At the centre of this site on a carrier domain-containing protein from Eubacteriales lay a glutamate, just past the end of a helix, where loops from both chains of an antibody Fv converged. More acidic side chains surrounded it, mixed with hydrophobic ones.

Target sequence: MKEITKEEILEIVNSVQGVEVTINQCDDNLLELGLDSIKFIQIIVSLEETFECEIPDEKLLLTEMNSISKMLEVIQLAVSESNKSTFESSDI

Starting antibody: VH: EVQLQQSGAEIVRSGASVKLSCAASGFTITKYSMHWVKQRPEQGLEWIGWISPYYENTAYAPKFQGKATMTADTSSNTAYLQLSRLTSEDTAVYFCNGRFYSLGGELSNYWGQGTTLTVSS VL: DVLMTQTPLSLPVSLGDQASISCRSSQSLFNIRRNRYLEWYLQKPGQSPKLLIYKVSNRYSGVPDRFSGSGSGTDFTLKISRVEAEDLGVYYCFQSRPNRRTFGGGTKLEIK

Computed backbone of the complex, before any changes:
């Protein structure tokens, strides 16, 4: 199972108009690099579509996802939870 | 030209296993999600699950957990569906479906022609 | 699981009629960030399903503009403004949430 990379997240973030981030800025605060709430939502939708996942509502905060590295962590968890839900059917 | 070519019809005895294939041409399955869909005679469509060939992650509908195993081979550009411990309930047409969202949010959606599986007693 | 209920089960029409097919989901297919997890497919006799509409209302490449989709949350509609012979077959709604996906039961569009 191959891991999702920072470069893949970066490509998606930079697909949004008015956001320009380099690989050296993966831990930098994206708000300081041009991210606002509208661009954030656009990035979230693109991440979910690309990786076939749904990010939990509690992770949809700028404090949780304000860097490439944080976005990667959230996406990796969301993809992992998607796999778990196919094996876990106990709770109603 | 984009095409998903599925393997030919199978007649298989109850209790056996079968492996169906879905070979892609005109695109690379690597970054697609590859889905499988079952349709019993005169019945509706049932979603089996999907596989991401590059990341090797899967999701299965609960009904197919333990019945179906999806795999993919990126070097041959082919997705596979294995069905185990076959019963008459497994007699159906099986479709493969490739899905990919572009960065602009546009969906690519390609279907194979279907493979008919008949499970004999 | 998200249950998808289609109505009607059979829809007899004359060519040139407007047709309307409904689909209801047991859970919202929208989230607060505007993901819209609803698709429509047509399956003609002896063929594989073909995508018509994705994200509730986006026509797939090559789909004529006589097809339109609409809806909100749990209630969705596919409309065909003028039915042609090539439109006959079984229509399925489909919820596409990543973890589990579900087809509706189907609606057969047929000549009366």
């Amino acid at each position: 199972m191959k891991e999702i990379t920072k470069e893949e997240i970066l490509e998606i973030v930079n697909s949004v108009q008015g956001v320009e981030v380099t690989i050296n800025q993966c831990d930098d605060n994206l708000l300081e690099l041009g991210l606002d709430s509208i661009k954030f939502i656009q990035i979230i939708v693109s991440l979910e579509e690309t990786f076939e996942c749904e990010i939990p509502d509690e992770k949809l905060l700028l404090t949780e996802m304000n860097s490439i590295s944080k976005m990667l962590e959230v996406i990796q968890l969301a993809v992992s939870e998607s796999n778990k839900s196919t094996f876990e059917s106990s709770d109603i | 030209e984009v095409q998903l070519q599925q393997s030919g019809a199978e007649i298989v005895r109850s209790g056996a296993s079968v492996k169906l294939s879905c070979a892609a041409s005109g695109f690379t399955i690597t970054k697609y999600s590859m889905h499988w869909v079952k349709q019993r005679p005169e019945q509706g469509l049932e979603w089996i699950g999907w596989i991401s060939p590059y990341y090797e992650n899967t999701a299965y509908a609960p009904k197919f957990q333990g019945k179906a195993t999806m795999t993919a081979d990126t070097s041959s550009n082919t997705a596979y569906l294995q069905l185990s411990r076959l019963t008459s309930e497994d007699t159906a047409v099986y479709f493969c479906n490739g899905r990919f969202y572009s960065l602009g949010g546009e969906l690519s959606n390609y279907w194979g022609q279907g493979t008919t599986l008949t499970v004999s007693s | 699981d998200v249950l998808m209920t289609q109505t009607p089960l059979s829809l007899p029409v004359s060519l040139g009629d407007q047709a309307s097919i409904s689909c209801r989901s047991s859970q919202s297919l929208f989230n607060i960030r505007r993901n819209r997890y609803l698709e429509w497919y047509l399956q003609k006799p002896g063929q594989s399903p073909k995508l018509l509409i994705y994200k509730v209302s986006n026509r797939y490449s090559g789909v004529p503009d006589r097809f339109s989709g609409s809806g909100s949350g749990t209630d969705f509609t596919l409309k065909i403004s003028r039915v042609e012979a090539e439109d006959l077959g079984v229509y399925y709604c489909f919820q596409s949430r990543p973890n589990r996906r579900t087809f509706g039961g189907g609606t057969k569009l047929e000549i009366k």

Antibody residues carry H: for the heavy chain or L: for the light, while target residues, such as that glutamate, E52, have no prefix. Numbering is sequential along each chain. Every structure and effect on binding came from computation, not experiment.

## Variant 1: H:Y55S + H:A59S

Making H:Y55S + H:A59S in CDR-H2 was predicted to diminish binding sharply. H:Y55 had rested against K2, E3, I4 and F51 and hydrogen-bonded to E8, whereas H:A59 had no consistent contact. The variant could not be placed reliably on the target. Losing the tyrosine seemed the likelier cause, although the changes were not separated.

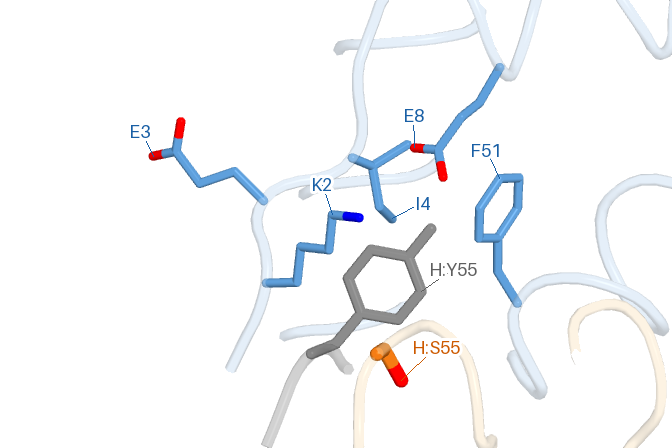
H:Y55S beside K2, E3, I4, E8 and F51, with the old side chain gray, the new one orange and target residues blue. Dashes in these pictures mark polar contacts in a single prediction; a bond that most other predictions lack is treated as absent in the text.

## Variant 2: H:K31R

H:K31R in CDR-H1 left predicted binding about the same. Arginine formed a salt bridge with E8 just as lysine had, suggesting that either positive side chain served. The starting design was retained.

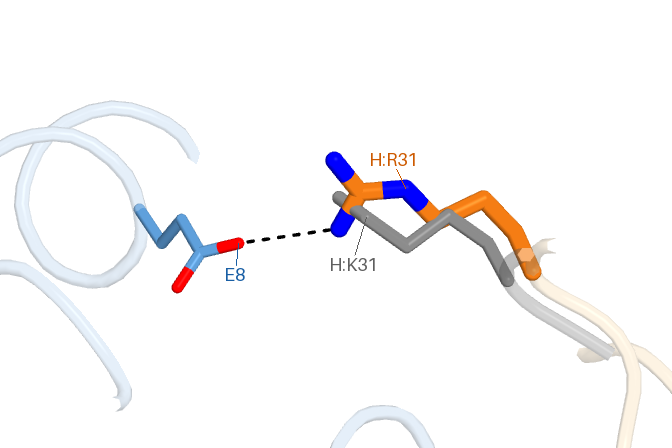
H:K31R next to the target's E8.

## Variant 3: H:Y55K + L:R97A

The pair H:Y55K + L:R97A was predicted to diminish binding greatly. It removed both the aromatic ring beside I4 and F51 and the CDR-L3 arginine that had paired with E54. No dependable model of the complex emerged, and neither change could be blamed alone.

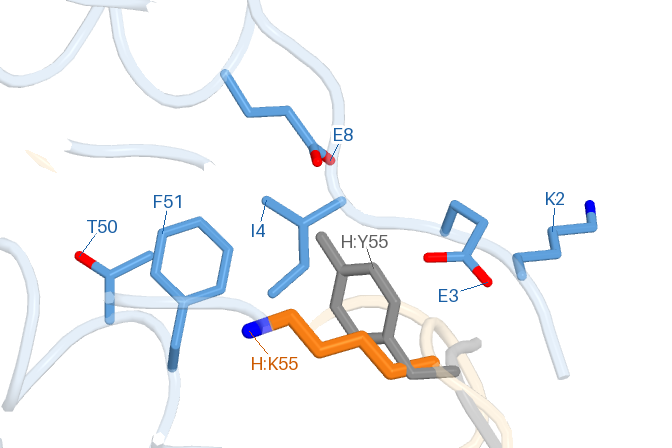
H:Y55K overlaid on the earlier design's pose, near K2, I4, E8 and F51.

## Variant 4: L:Y37T

With L:Y37T in CDR-L1, predicted binding hardly moved. The shorter threonine lost the tyrosine's contact with E54, but L:R34 gained a salt bridge to that glutamate, perhaps compensating. The change was not kept.

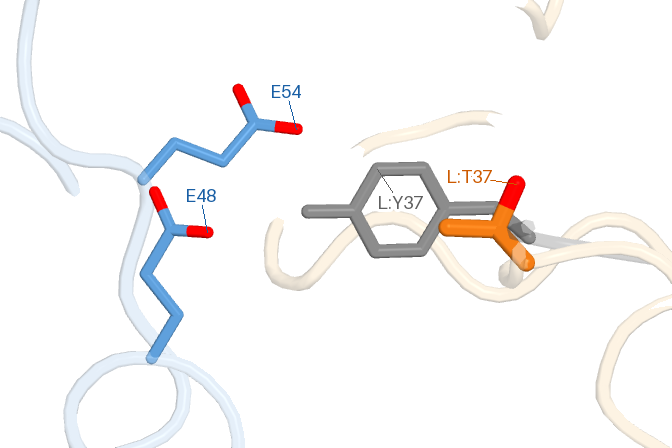
L:Y37T with the target's E48 and E54.

## Variant 5: L:R100Y

L:R100Y in CDR-L3 was predicted to be roughly neutral. Neither side chain engaged the target consistently, and added packing between H:Y55 and E8 brought no evident benefit. The starting antibody remained the best design so far.

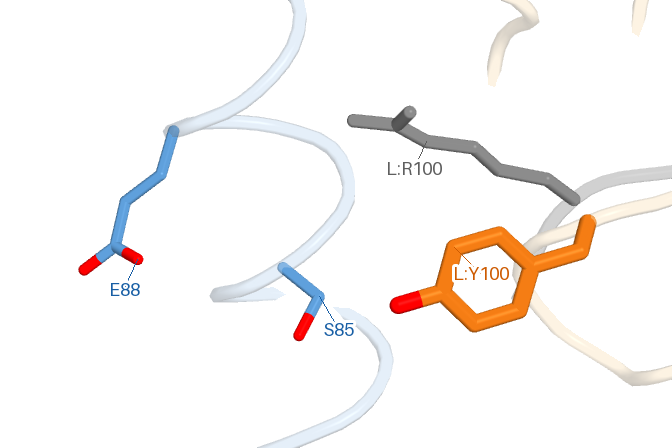
L:R100Y shown with the target's S85 and E88.

## Variant 6: H:Y101F

H:Y101F in CDR-H3 was predicted to boost binding and was carried forward. Both rings lay against E49, so the contacts did not explain the gain. Phenylalanine lacks only the hydroxyl, which may have been costly to strip of water without a hydrogen-bond partner on the target.

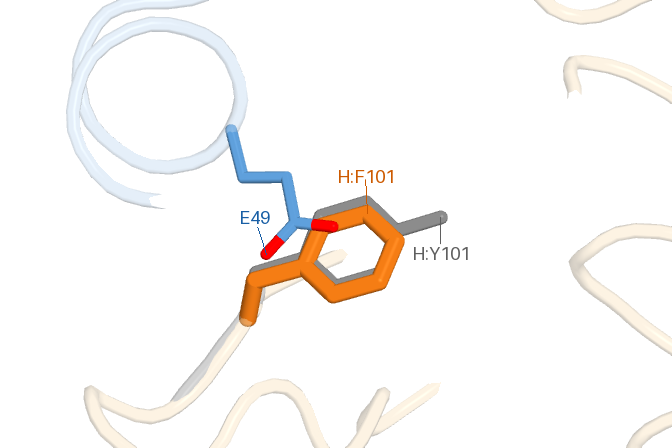
H:Y101F beside the target's E49.

## Variant 7: H:G105L

A large loss of binding was predicted for H:G105L relative to the best design so far. This CDR-H3 glycine had grazed E49, and leucine merely brushed S15. The H:G104 backbone gained a hydrogen bond to S46 and L:R34 met I44, but L:K55 lost its salt bridge to E49 and L:N99 its hydrogen bond to S82. A bulkier, less flexible residue may have shifted the loop and the neighbouring light chain.

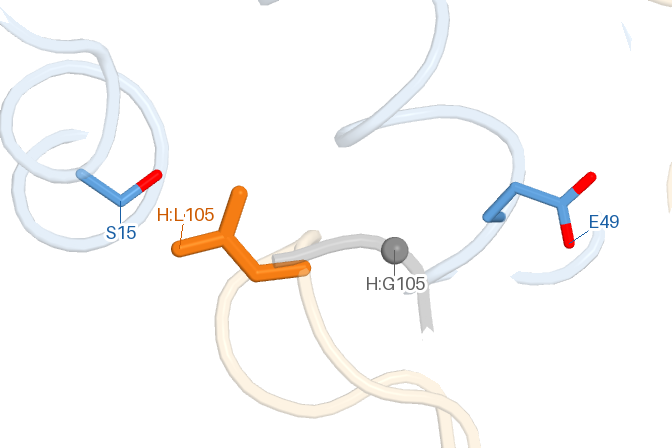
H:G105L with the target's S15 and E49.

## Variant 8: L:R97L

L:R97L was predicted to diminish binding severely. Leucine scarcely reached E54 and could not replace the arginine's salt bridge. L:Y37 also lost its packing against E54, and a new backbone hydrogen bond between H:Y55 and K2 did not offset these losses. The carboxylate of E54 apparently favored a charged partner.

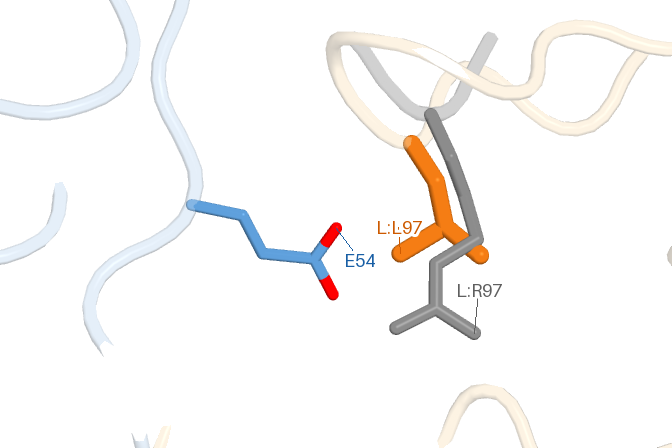
L:R97L near the target's E54.

## Variant 9: H:Y55D

Predicted binding fell steeply with H:Y55D. The tyrosine had packed against K2, I4 and F51 and hydrogen-bonded to E8; with aspartate, no reliable bound arrangement was found. A short, negative side chain probably suited neither the hydrophobic residues nor the nearby glutamate.

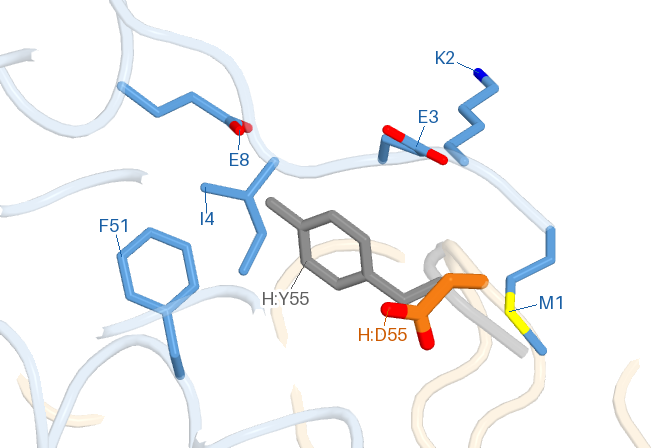
H:Y55D overlaid on the earlier design's pose, with K2, I4, E8 and F51.

## Variant 10: L:R97I

L:R97I was predicted to diminish binding. Isoleucine made only glancing contact with E54, but L:R100 took over the salt bridge, possibly softening the loss compared with leucine. L:Y37 left E54 to hydrogen-bond with E48, which lost its bond to L:N35, and H:Q65 gained a hydrogen bond to the S85 backbone.

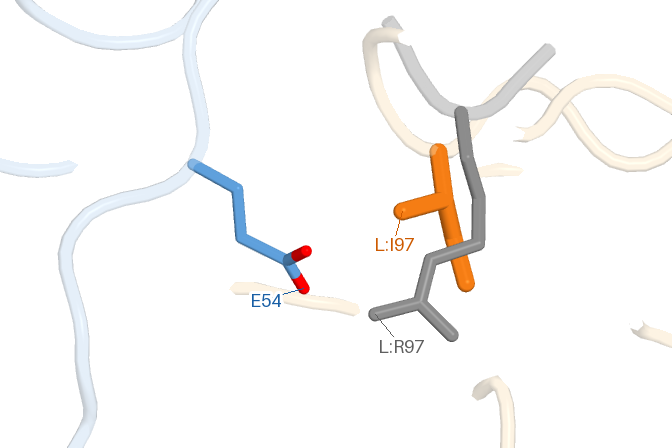
L:R97I alongside the target's E54.

## Variant 11: H:L103F + L:K55R

Together, H:L103F + L:K55R were predicted to diminish binding substantially. In CDR-H3, phenylalanine kept leucine's contacts with E11 and I12 but exchanged S15 for E8 and T50. In CDR-L2, arginine preserved the E49 salt bridge while adding packing against V45 and a hydrogen bond to S46. Meanwhile L:N35 lost its bond to E48. The larger side chains may have displaced the antibody, but the contacts offered no clear explanation and singled out neither change.

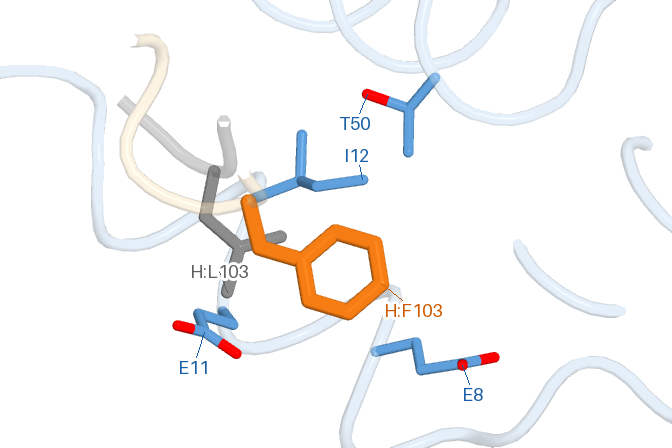
H:L103F among E8, E11, I12 and T50, with the old antibody overlaid on the new pose.

## Variant 12: L:R97H

Weaker binding was predicted for L:R97H. Histidine, shorter than arginine and usually uncharged, barely reached E54, and L:Y37 lost its contact there. As with isoleucine, L:R100 supplied a substitute salt bridge that seemed to compensate only partly.

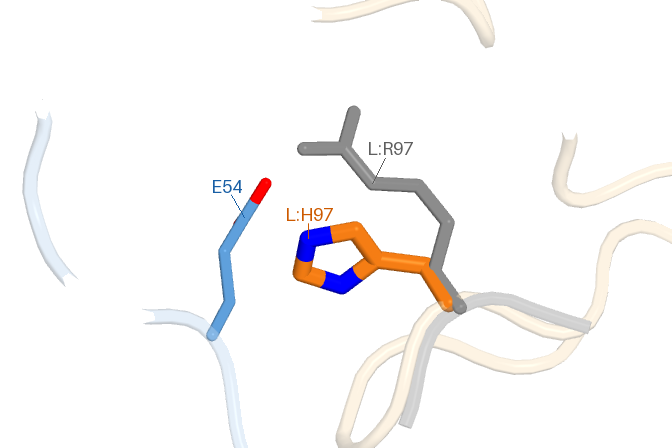
L:R97H with the target's E54.

## Variant 13: H:S33T + L:L38I

The combination H:S33T + L:L38I was predicted to boost binding, and both changes joined H:Y101F in the best design so far. In CDR-H1, threonine still lay against E52 but lacked serine's hydrogen bond. In CDR-L1, neither leucine nor isoleucine made lasting target contact.

Elsewhere, H:Y55 gained a backbone hydrogen bond with K2 and packing against E8, and H:N57 met M1, while L:N35 and L:Y37 lost their respective contacts with E48 and E54. The antibody may have settled more favorably around CDR-H2, though neither change could be credited individually.

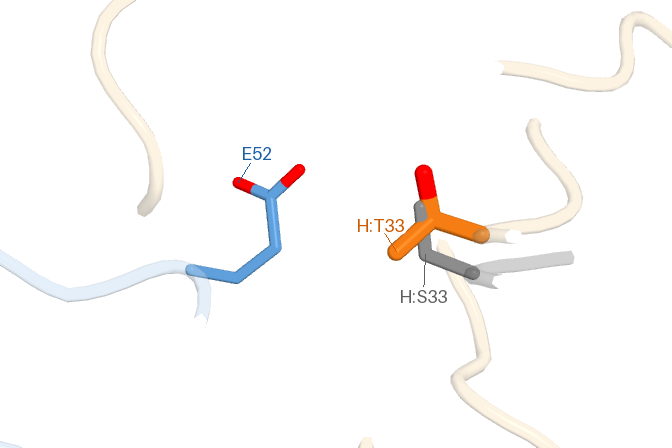
H:S33T beside the target's E52.

## Variant 14: H:L103Y

H:L103Y made no appreciable difference to predicted binding and was not kept. Tyrosine retained leucine's contacts with E11 and S15, reached I12 and hydrogen-bonded to E11. H:Y54 also bonded to E8, L:Y37 regained E54, and L:I32 moved from I41 to L60. An aromatic ring was thus tolerated here, but its added contacts brought no net gain.

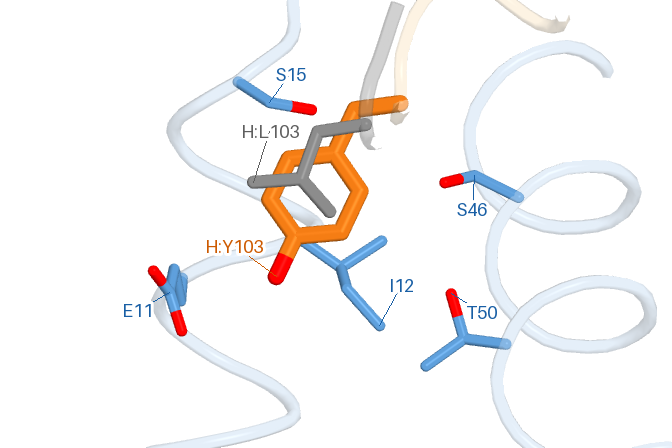
H:L103Y with the target's E11, I12, S15, S46 and T50.

## Variant 15: H:Y55A

The truncation H:Y55A was predicted to diminish binding. Alanine kept the backbone hydrogen bond with K2 but lost the packing against I4, E8 and F51 and the hydrogen bond to E8, pointing to a contribution from the side chain itself. The penalty was milder than aspartate's, perhaps because alanine added no charge, although the parent designs differed.

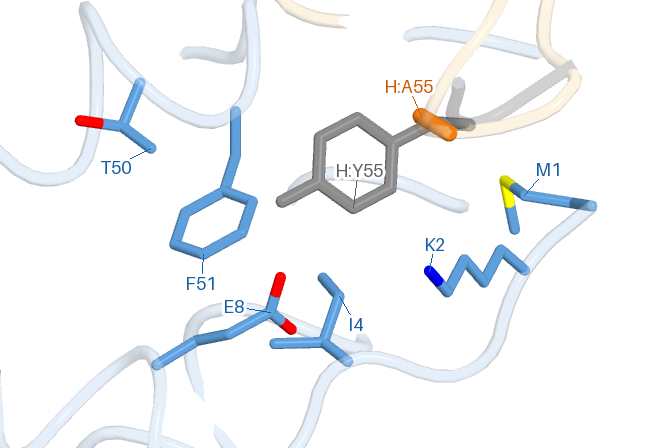
H:Y55A shown with the target's K2, I4, E8 and F51.

## Variant 16: H:T33P + H:Y54K

Introducing H:T33P + H:Y54K was predicted to diminish binding strongly. Proline lost threonine's contact with E52. In CDR-H2, lysine traded tyrosine's packing and hydrogen bond with K2 for a salt bridge with E8. L:Y37 regained E54, but L:I32 left I41 and L:N99 lost its bond to S82. Proline's backbone constraint, the lost ring, or both could have been responsible.

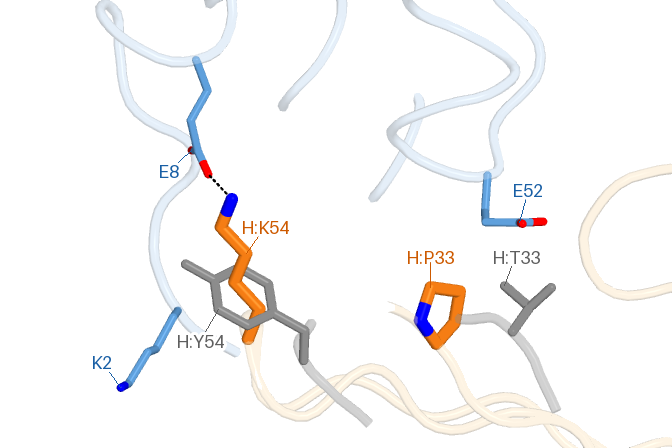
H:T33P + H:Y54K with the target's K2, E8 and E52.

## The resulting design

The best design overall carried H:S33T + H:Y101F + L:L38I. It was predicted to bind far better than the starting antibody, and its interface was modelled with confidence.

Final antibody: VH: EVQLQQSGAEIVRSGASVKLSCAASGFTITKYTMHWVKQRPEQGLEWIGWISPYYENTAYAPKFQGKATMTADTSSNTAYLQLSRLTSEDTAVYFCNGRFFSLGGELSNYWGQGTTLTVSS VL: DVLMTQTPLSLPVSLGDQASISCRSSQSLFNIRRNRYIEWYLQKPGQSPKLLIYKVSNRYSGVPDRFSGSGSGTDFTLKISRVEAEDLGVYYCFQSRPNRRTFGGGTKLEIK

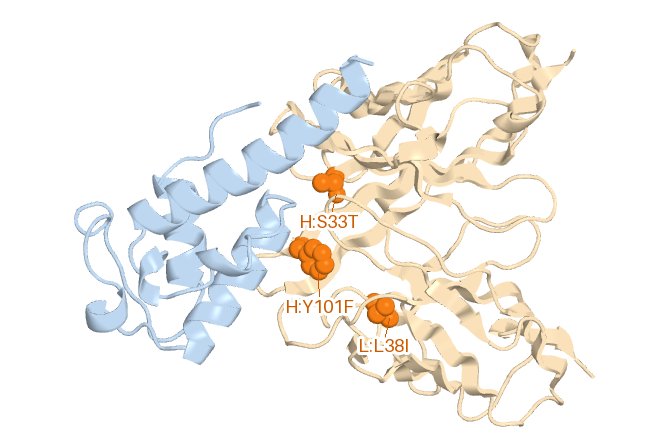
The whole final complex, with the target pale blue, the antibody pale orange and side chains that differ from the start as orange spheres.

The predictions favored positive side chains facing the target's acidic stretch, with the clearest evidence for L:R97 against E54. In the final model, L:R101 paired with E52, L:K55 with E49, and L:R33, L:R34 and L:R36 covered E48, E49 and D57, although their individual contributions were not tested. Near I4, E8 and F51, the preferred residue was H:Y55, offering both a ring for packing and a hydroxyl for hydrogen bonding.

Predicted gains came from conservative changes: H:F101 against E49, and H:T33 against E52 together with L:I38. The predictions argued against uncharged replacements for L:R97, small or charged replacements for H:Y55, leucine in place of H:G105, and the pairs H:L103F + L:K55R and H:T33P + H:Y54K. They favored preserving the aromatic and charged anchors and refining the fit around them over simply adding contacts.